Q: The target is a DUF192 domain-containing protein from Candidatus Nanopusillus sp., or possibly one domain of it: MKKIVYWKGLNAIFGLMFKIPKENTLYVLDIGKRKKANIHTFFCLKNLDIFLLDEKLNIVEFYKNVKPFRIIFPKKEFRYIVEGVSVSFEDIEYIRNNFKI

The starting binder is an 87-residue miniprotein: MEEEIDEALDEFLKQLLKRGDGPFLFITVEGDLLVGRLKSRKPSIEEIEEVVERLVEFRARNMDDEEAVRRFAERAARFLRRLKRAQ

Here is the predicted structure of the unmutated complex.
């Protein structure tokens, strides 16, 4: 069972920058009212799986195994970014069913 | 990586077999990344066949186990036959 960490505000802006992500942790970043943002992995220390969710926690985009020092330009609007070293579709379903945000 | 590709194929199959007008999560390979995007309509059979070929090739590049690649290709072939029958 993976641990869920929820960030908003400045913590969501900085995300995993300069941090070593824990292997068994799902990081949920709430971008609030922005609706869309470019996502970078600058100064991230490991490859990341990245899922973009709408306000109902439905997947609108995902990117697997993104290397450090990359920029992602999403095509769709979203509310939450789920990041982790390993994020599966089952993990997203777990968030949807068990984590009230 | 290997389990992620198998999971993606299973999820892609679920999306393509969904009833209704959408939206559908379209899964593909872009460079060295496995990518998904929500689309408003289902792709054509030709588009699906192209993606399946990319997924098989992607798995072959990321795996030394010839038997596992063969099993993946067989799953992909069965998947395509199911889709064609559903047409």

Where do they meet?

A: The binder's second strand pairs with the target strand running from Val60 to Val66, while its first helix lies against the target's Ser88 and Phe89. Every structure and binding outcome here is a computed prediction, with nothing measured.

Q: Round one is L34V+L38F. Binder Leu34 and Leu38 pack against target Lys64 and Val60 and form backbone hydrogen bonds with them. What happens?

A: The calculation strongly disfavors the pair and finds no reliable binding arrangement. Both changes reshape the pairing strand, so either could disturb its fit. The starting design remains the running best.

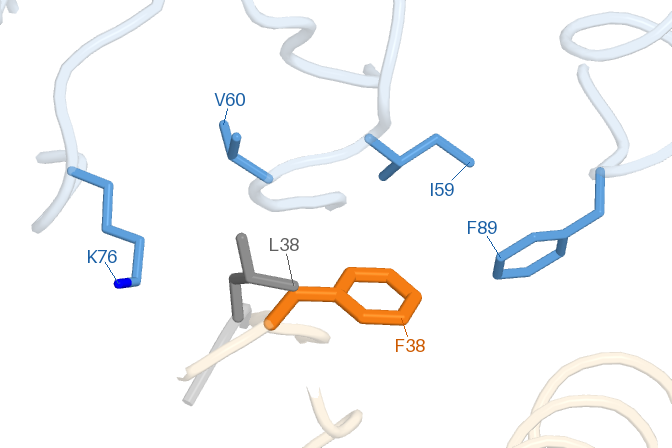
L38F near Ile59, Val60 and Lys76, with the old side chain gray, the new one orange and target residues blue. In every panel, a dashed line is a polar contact in that particular model; the text goes by what most predictions agree on, which may be fewer bonds.

Q: What about E7K+L33W+L34D+G36V? Glu7 contacts target Ser88 and Phe89, Leu33 touches Val66, and Leu34 and Gly36 pair with Lys64 and Phe62.

A: Predicted affinity decreases sharply, and the binder's placement becomes uncertain. A positive charge near target Lys64 or added bulk at Gly36 could be responsible, but the changes cannot be separated.

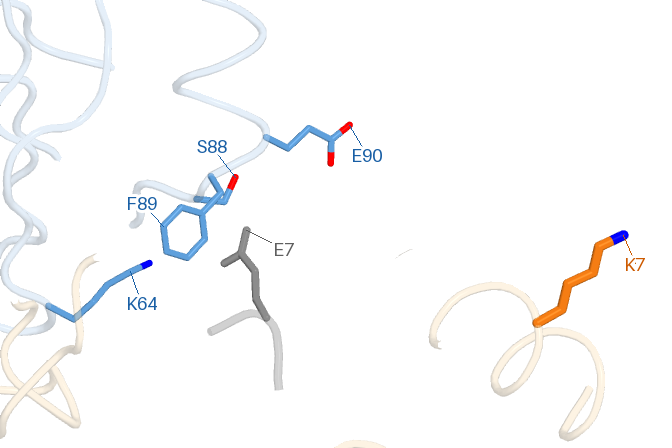
E7K, overlaid on the earlier pose, with target Lys64, Ser88 and Phe89.

Q: And E11F+L33T? Glu11 in the first helix rests on target Phe89, and Leu33 on Val66.

A: Computed binding goes up greatly, making this the running best. Phe11 packs on target Phe89, and Thr33 on Tyr63. Binder Asp32 gains a backbone hydrogen bond to Asn65, while Arg37 loses its salt bridge to Glu61. An aromatic ring probably suits Phe89 better than a charged group, though Thr33 may share the credit.

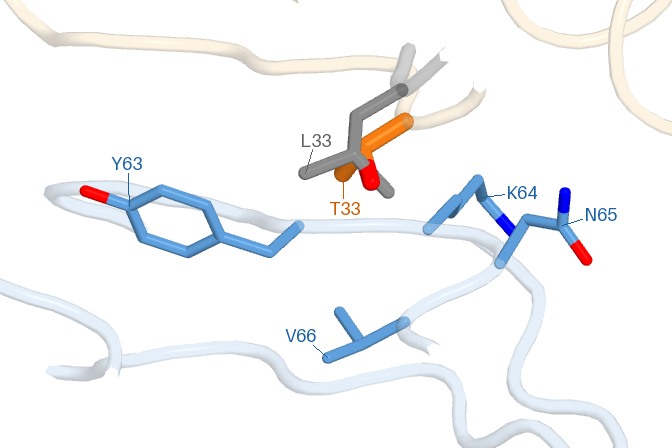
L33T beside target Tyr63, Asn65 and Val66.

Q: Next is E4V+E7R+V35I. Glu4 sits near the like-charged target Asp49, Glu7 now also forms a salt bridge with Lys64, and Val35 packs on Tyr63.

A: This is computed to be very unfavorable, with no dependable pose. Arginine at position 7 would turn attraction to target Lys64 into repulsion, which is one plausible cause.

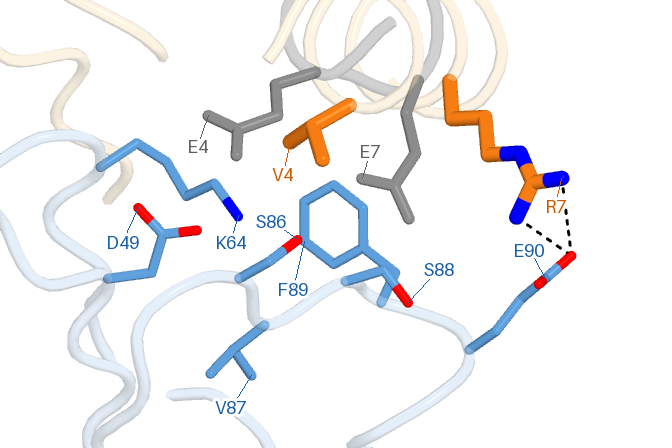
E7R and E4V with target Asp49, Lys64, Ser88 and Phe89.

Q: How does M1Q+L25Y+G36M fare? Met1 touches target Asn65, Leu25 lies against Ile59 and Phe62, and Gly36 pairs with the Phe62 backbone.

A: It is predicted to bind far more weakly, and its position is unresolved. Glycine has no side chain, so methionine may crowd the paired strands, although the larger Tyr25 could also interfere.

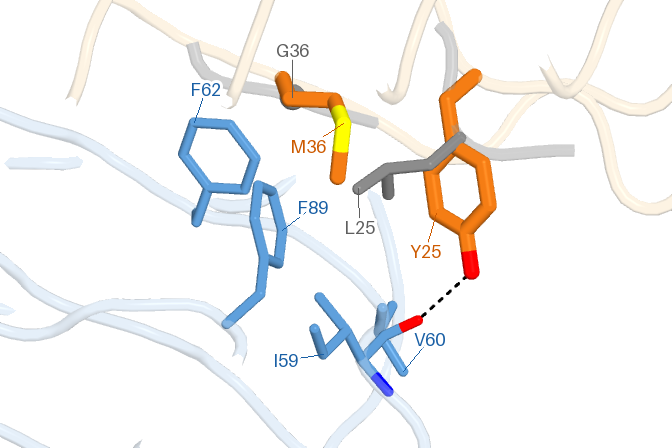
G36M and L25Y near target Ile59, Val60 and Phe62.

Q: Then L34I+R82E? Leu34 currently packs on target Phe62 and Lys64 and pairs with the latter. Arg82, in the third helix, has no stable target contact.

A: Predicted affinity is essentially unchanged, so the running best stands. Ile34 keeps the backbone bond but loses the packing, and Glu82 makes no lasting contact. Binder Thr33 gains a hydrogen bond to the Asn65 backbone, and Leu38 packs on Lys76. Strand pairing may matter more at position 34 than leucine's exact shape.

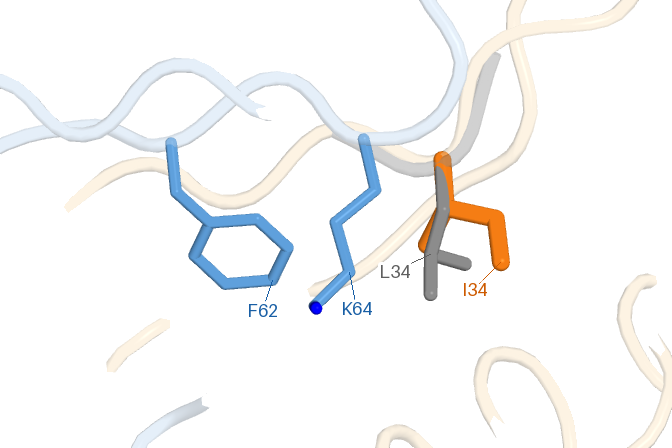
L34I with target Phe62 and Lys64.

Q: What of M1S+E7Q+L25Y+L38V? Met1 touches target Asn65, Glu7 engages Lys64, Ser88 and Phe89, Leu25 meets Ile59 and Phe62, and Leu38 bonds to Val60 and Lys76.

A: Computed binding goes down steeply. Ser1 loses contact, and Gln7 only grazes target Ser88. Tyr25 hydrogen-bonds to the Ile59 backbone but leaves Phe62, while Val38 still pairs with Val60. New hydrogen bonds from binder Glu4 to Ser86 and Thr33 to Asn65 apparently cannot offset the lost salt bridge and packing.

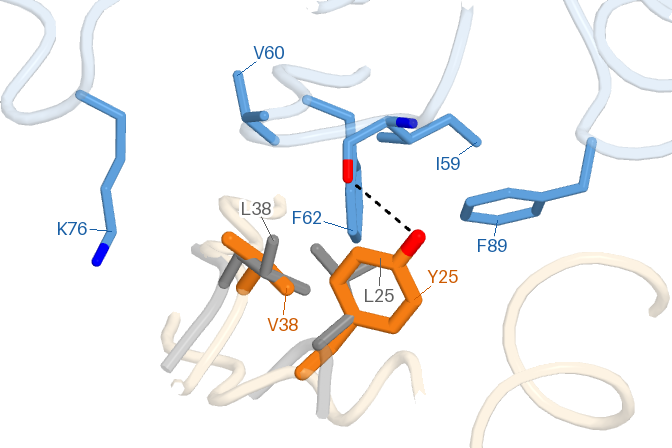
L38V and L25Y with target Ile59, Val60, Phe62 and Lys76.

Q: Round eight is I27F+V35F+L38E. These binder residues pack on target Phe62, Tyr63 and Val60, respectively.

A: The set is heavily disfavored by the calculation, and no convincing complex emerges. The added rings may overfill the interface, and glutamate is a poor chemical match for the nonpolar Val60.

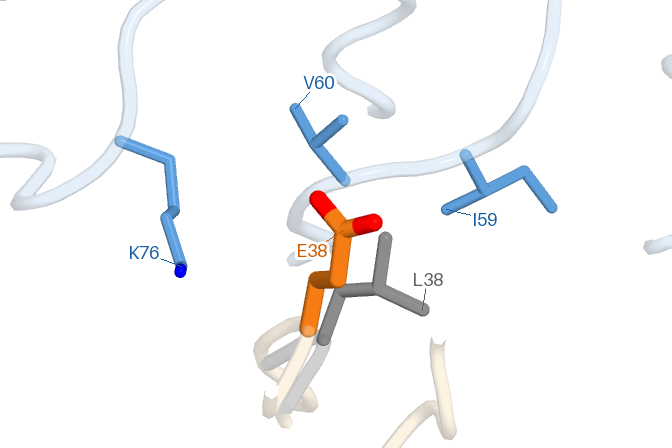
L38E near target Ile59, Val60 and Lys76.

Q: And E4M+E7A+G36E? Glu4 is close to target Asp49, Glu7 bridges to Lys64, and Gly36 pairs with Phe62.

A: Predicted affinity decreases greatly, without a trustworthy pose. Any relief of repulsion at Asp49 may be outweighed by removing the salt bridge or putting a charged side chain where glycine sits.

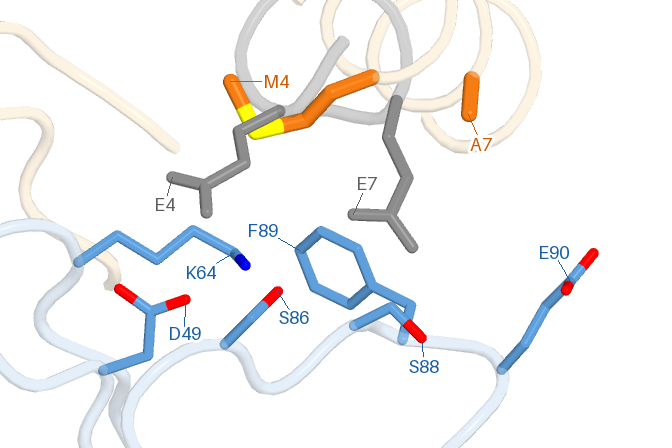
E4M and E7A, overlaid on the earlier pose, with target Asp49, Lys64 and Phe89.

Q: What does I5V+F11E+I27F do? Ile5 has no regular target contact, Phe11 lies on target Phe89, and Ile27 on Phe62.

A: The variant is predicted to bind much more weakly. Val5 makes no steady contact, Glu11 still touches Phe89, and Phe27 reaches both Phe62 and Phe89. Giving up the ring at position 11 probably costs nonpolar packing, even though the contact persists.

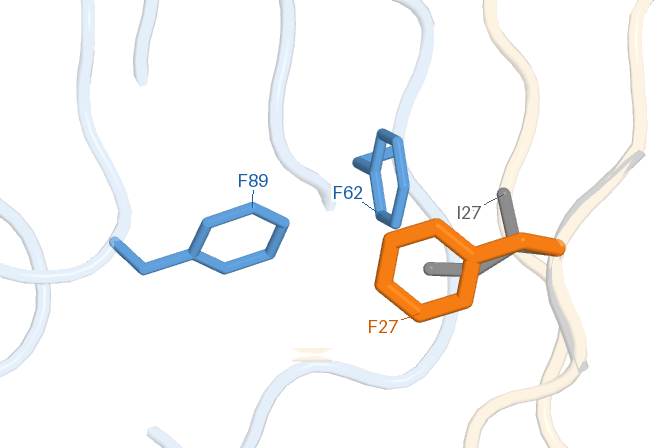
I27F beside target Phe62 and Phe89.

Q: Suppose the changes are I27F+E53R. Ile27 packs on target Phe62, while Glu53, in the second helix, has no settled contact.

A: Computed binding goes down, though less than in the previous round. Phe27 again touches Phe62 and Phe89, Arg53 finds no partner, and Thr33 bonds to the Asn65 backbone. The contacts do not explain the decrease. Its smaller size is consistent with Phe11 being useful, but other changes also differ between these rounds.

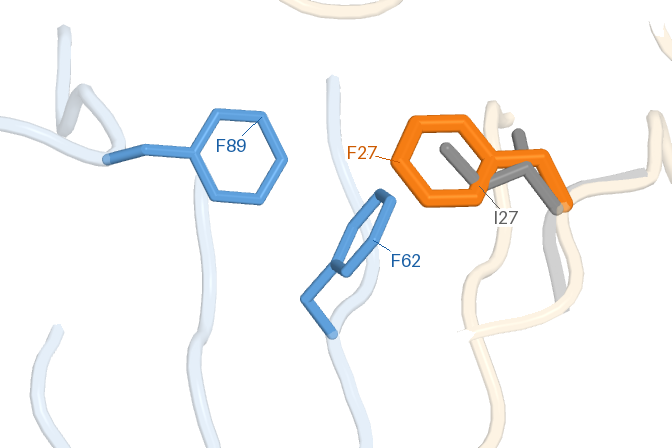
I27F with the target rings of Phe62 and Phe89.

Q: How about E4R+E7F+R37A? Glu4 neighbors target Asp49, Glu7 bridges to Lys64, and Arg37 packs on Glu61 and Lys75.

A: The calculation strongly disfavors it and cannot place the binder with confidence. Arg4 could in principle attract Asp49, but Phe7 cannot form a salt bridge, and Ala37 is probably too short to replace arginine's packing.

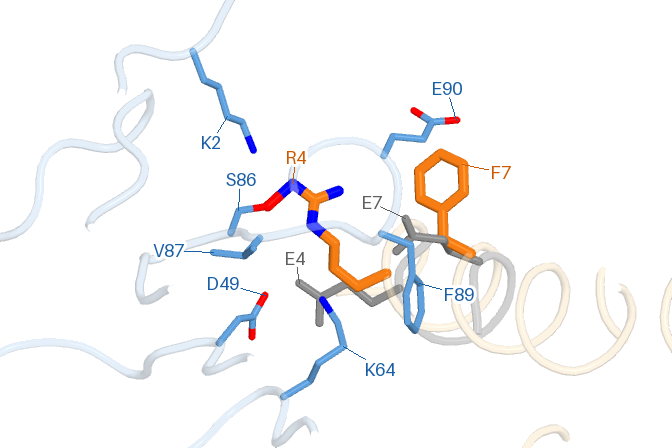
E4R and E7F near target Asp49, Lys64 and Phe89.

Q: Next comes E4S+E7D+K18E+L34I. Glu4 is near target Asp49, Glu7 engages Lys64, Ser88 and Phe89, Lys18 has no stable contact, and Leu34 touches Phe62 and Lys64.

A: Predicted affinity increases, and this becomes the running best. Ser4 hydrogen-bonds to target Asp49, while Asp7 keeps the salt bridge and the bond to the Phe89 backbone. Ile34 stays paired, Thr33 bonds to Asn65, and Glu18 has no steady partner. Replacing repulsion with a hydrogen bond while keeping the acid at position 7 is a likely explanation, though no change is isolated.

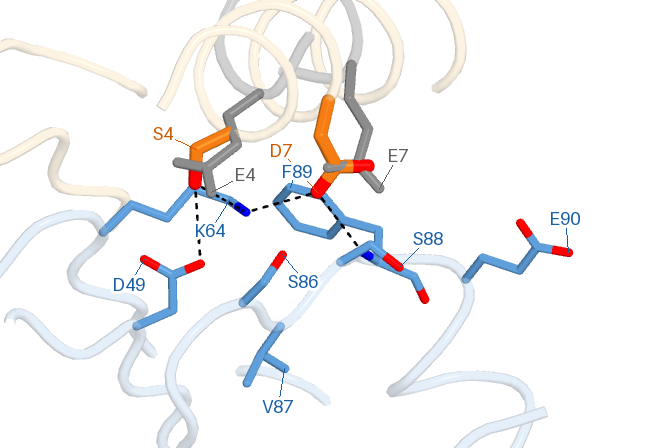
E7D and E4S with target Asp49, Lys64, Ser88 and Phe89.

Q: And F58L+M63A+E66P? Binder Phe58, in the second helix, just brushes target Asn65. Binder Met63, in a loop, and Glu66, in the third helix, make no lasting contact.

A: These are computed to be favorable and carry forward into the running best. None of the new residues steadily touches the target, and binder Asp32 stops packing on Lys67. The contacts leave the gain unexplained, though an effect on the binder's own fold is possible.

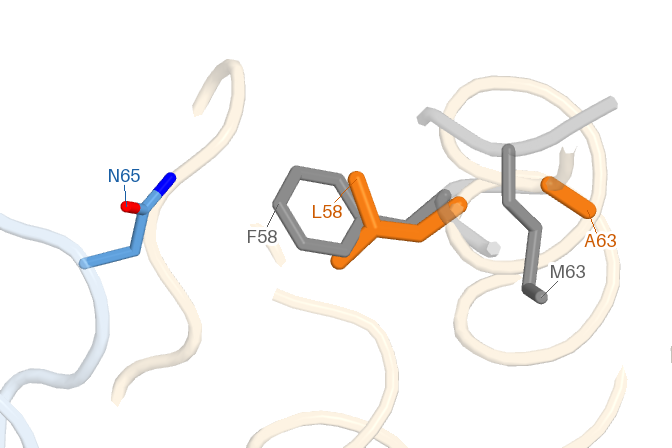
F58L and M63A with target Asn65.

Q: What follows from S4E+D7R+F11E+T33S? Ser4 bonds to target Asp49, Asp7 bridges to Lys64, Phe11 packs on Phe89, and Thr33 contacts Tyr63 and Asn65.

A: Computed binding goes down markedly. Glu4 sits near target Asp49, Glu11 touches Phe89 but approaches Glu90, and Arg7 loses contact. Ser33 keeps the Asn65 bond but not the Tyr63 packing, presumably for lack of threonine's methyl group. Charge mismatch along the helix probably contributes to the decrease.

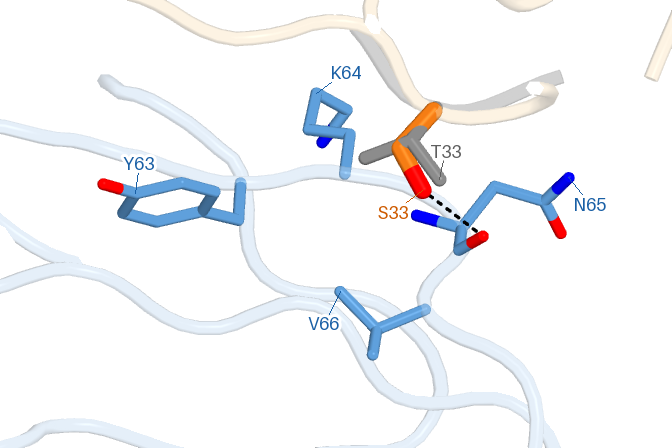
T33S beside target Tyr63 and Asn65.

Q: Then E3D+D7N+L25P+R37Q? Glu3 skims target Ser86, Asp7 bridges to Lys64, and Leu25 packs on Ile59 and Phe62. Arg37 has regained its Glu61 salt bridge and bonds to Tyr63.

A: This is predicted to bind far more weakly. Asp3 and Pro25 make no stable contact, Asn7 and Gln37 touch only lightly, and binder Leu38 unpairs from target Val60. Neutral amides cannot form the salt bridges, and proline may distort the binder's first strand.

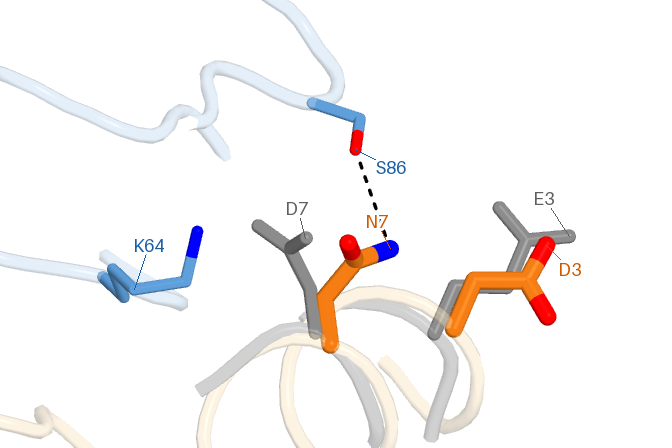
D7N and E3D with target Lys64 and Ser86, the old binder overlaid on the new pose.

Q: And I27V+V35Q+R37Q+L38F? Ile27 packs on target Phe62, Val35 on Tyr63, Arg37 bridges to Glu61, and Leu38 pairs with Val60.

A: Predicted affinity decreases by a wide margin. Val27 scarcely reaches Phe62. Gln35 still touches Tyr63, and Gln37 touches Glu61 without a salt bridge. Phe38 packs on Ile59 and loses its pairing with Val60, suggesting that this end of the strand loosens.

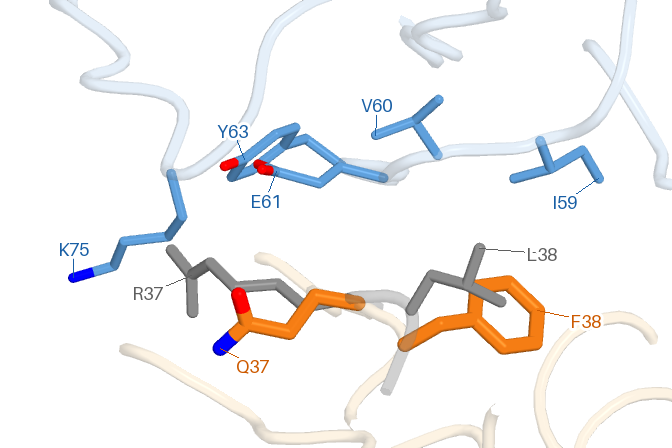
R37Q and L38F with target Ile59, Val60, Glu61 and Tyr63.

Q: Which design is best overall?

A: The one from round fourteen, carrying E4S+E7D+E11F+K18E+L33T+L34I+F58L+M63A+E66P. It has a confidently modelled interface and is predicted to bind far more tightly than the start: MEESIDDALDFFLKQLLERGDGPFLFITVEGDTIVGRLKSRKPSIEEIEEVVERLVELRARNADDPEAVRRFAERAARFLRRLKRAQ

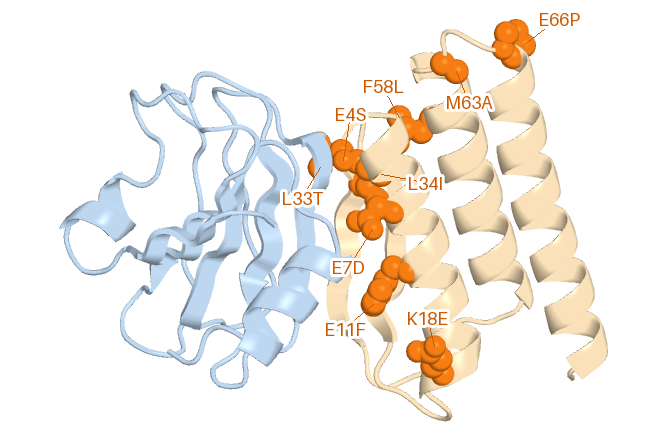
The final complex, with the target pale blue, the binder pale orange and side chains differing from the start as orange spheres.

Q: What does this target want from a binder?

A: The predictions favor a strand whose positions 34, 36 and 38 pair with the backbones of target Lys64, Phe62 and Val60. That suggests isoleucine or leucine at 34, glycine at 36 and leucine at 38. Alongside them, binder Thr33 and Val35 pack on Tyr63, Arg37 and Asp32 complement Glu61 and Lys67, and the aliphatic Leu25 and Ile27 cover Phe62.

In the first helix, they favor a small hydrogen-bonding residue at 4 for target Asp49, an acid at 7 for Lys64, and an aromatic ring at 11 for Phe89.

They argue against removing the charge at 7 or 37, placing acids at 4 or 11, adding a side chain at 36, or putting rings at 25, 27 or 38. Since every round combines changes, these preferences for individual positions remain inferences.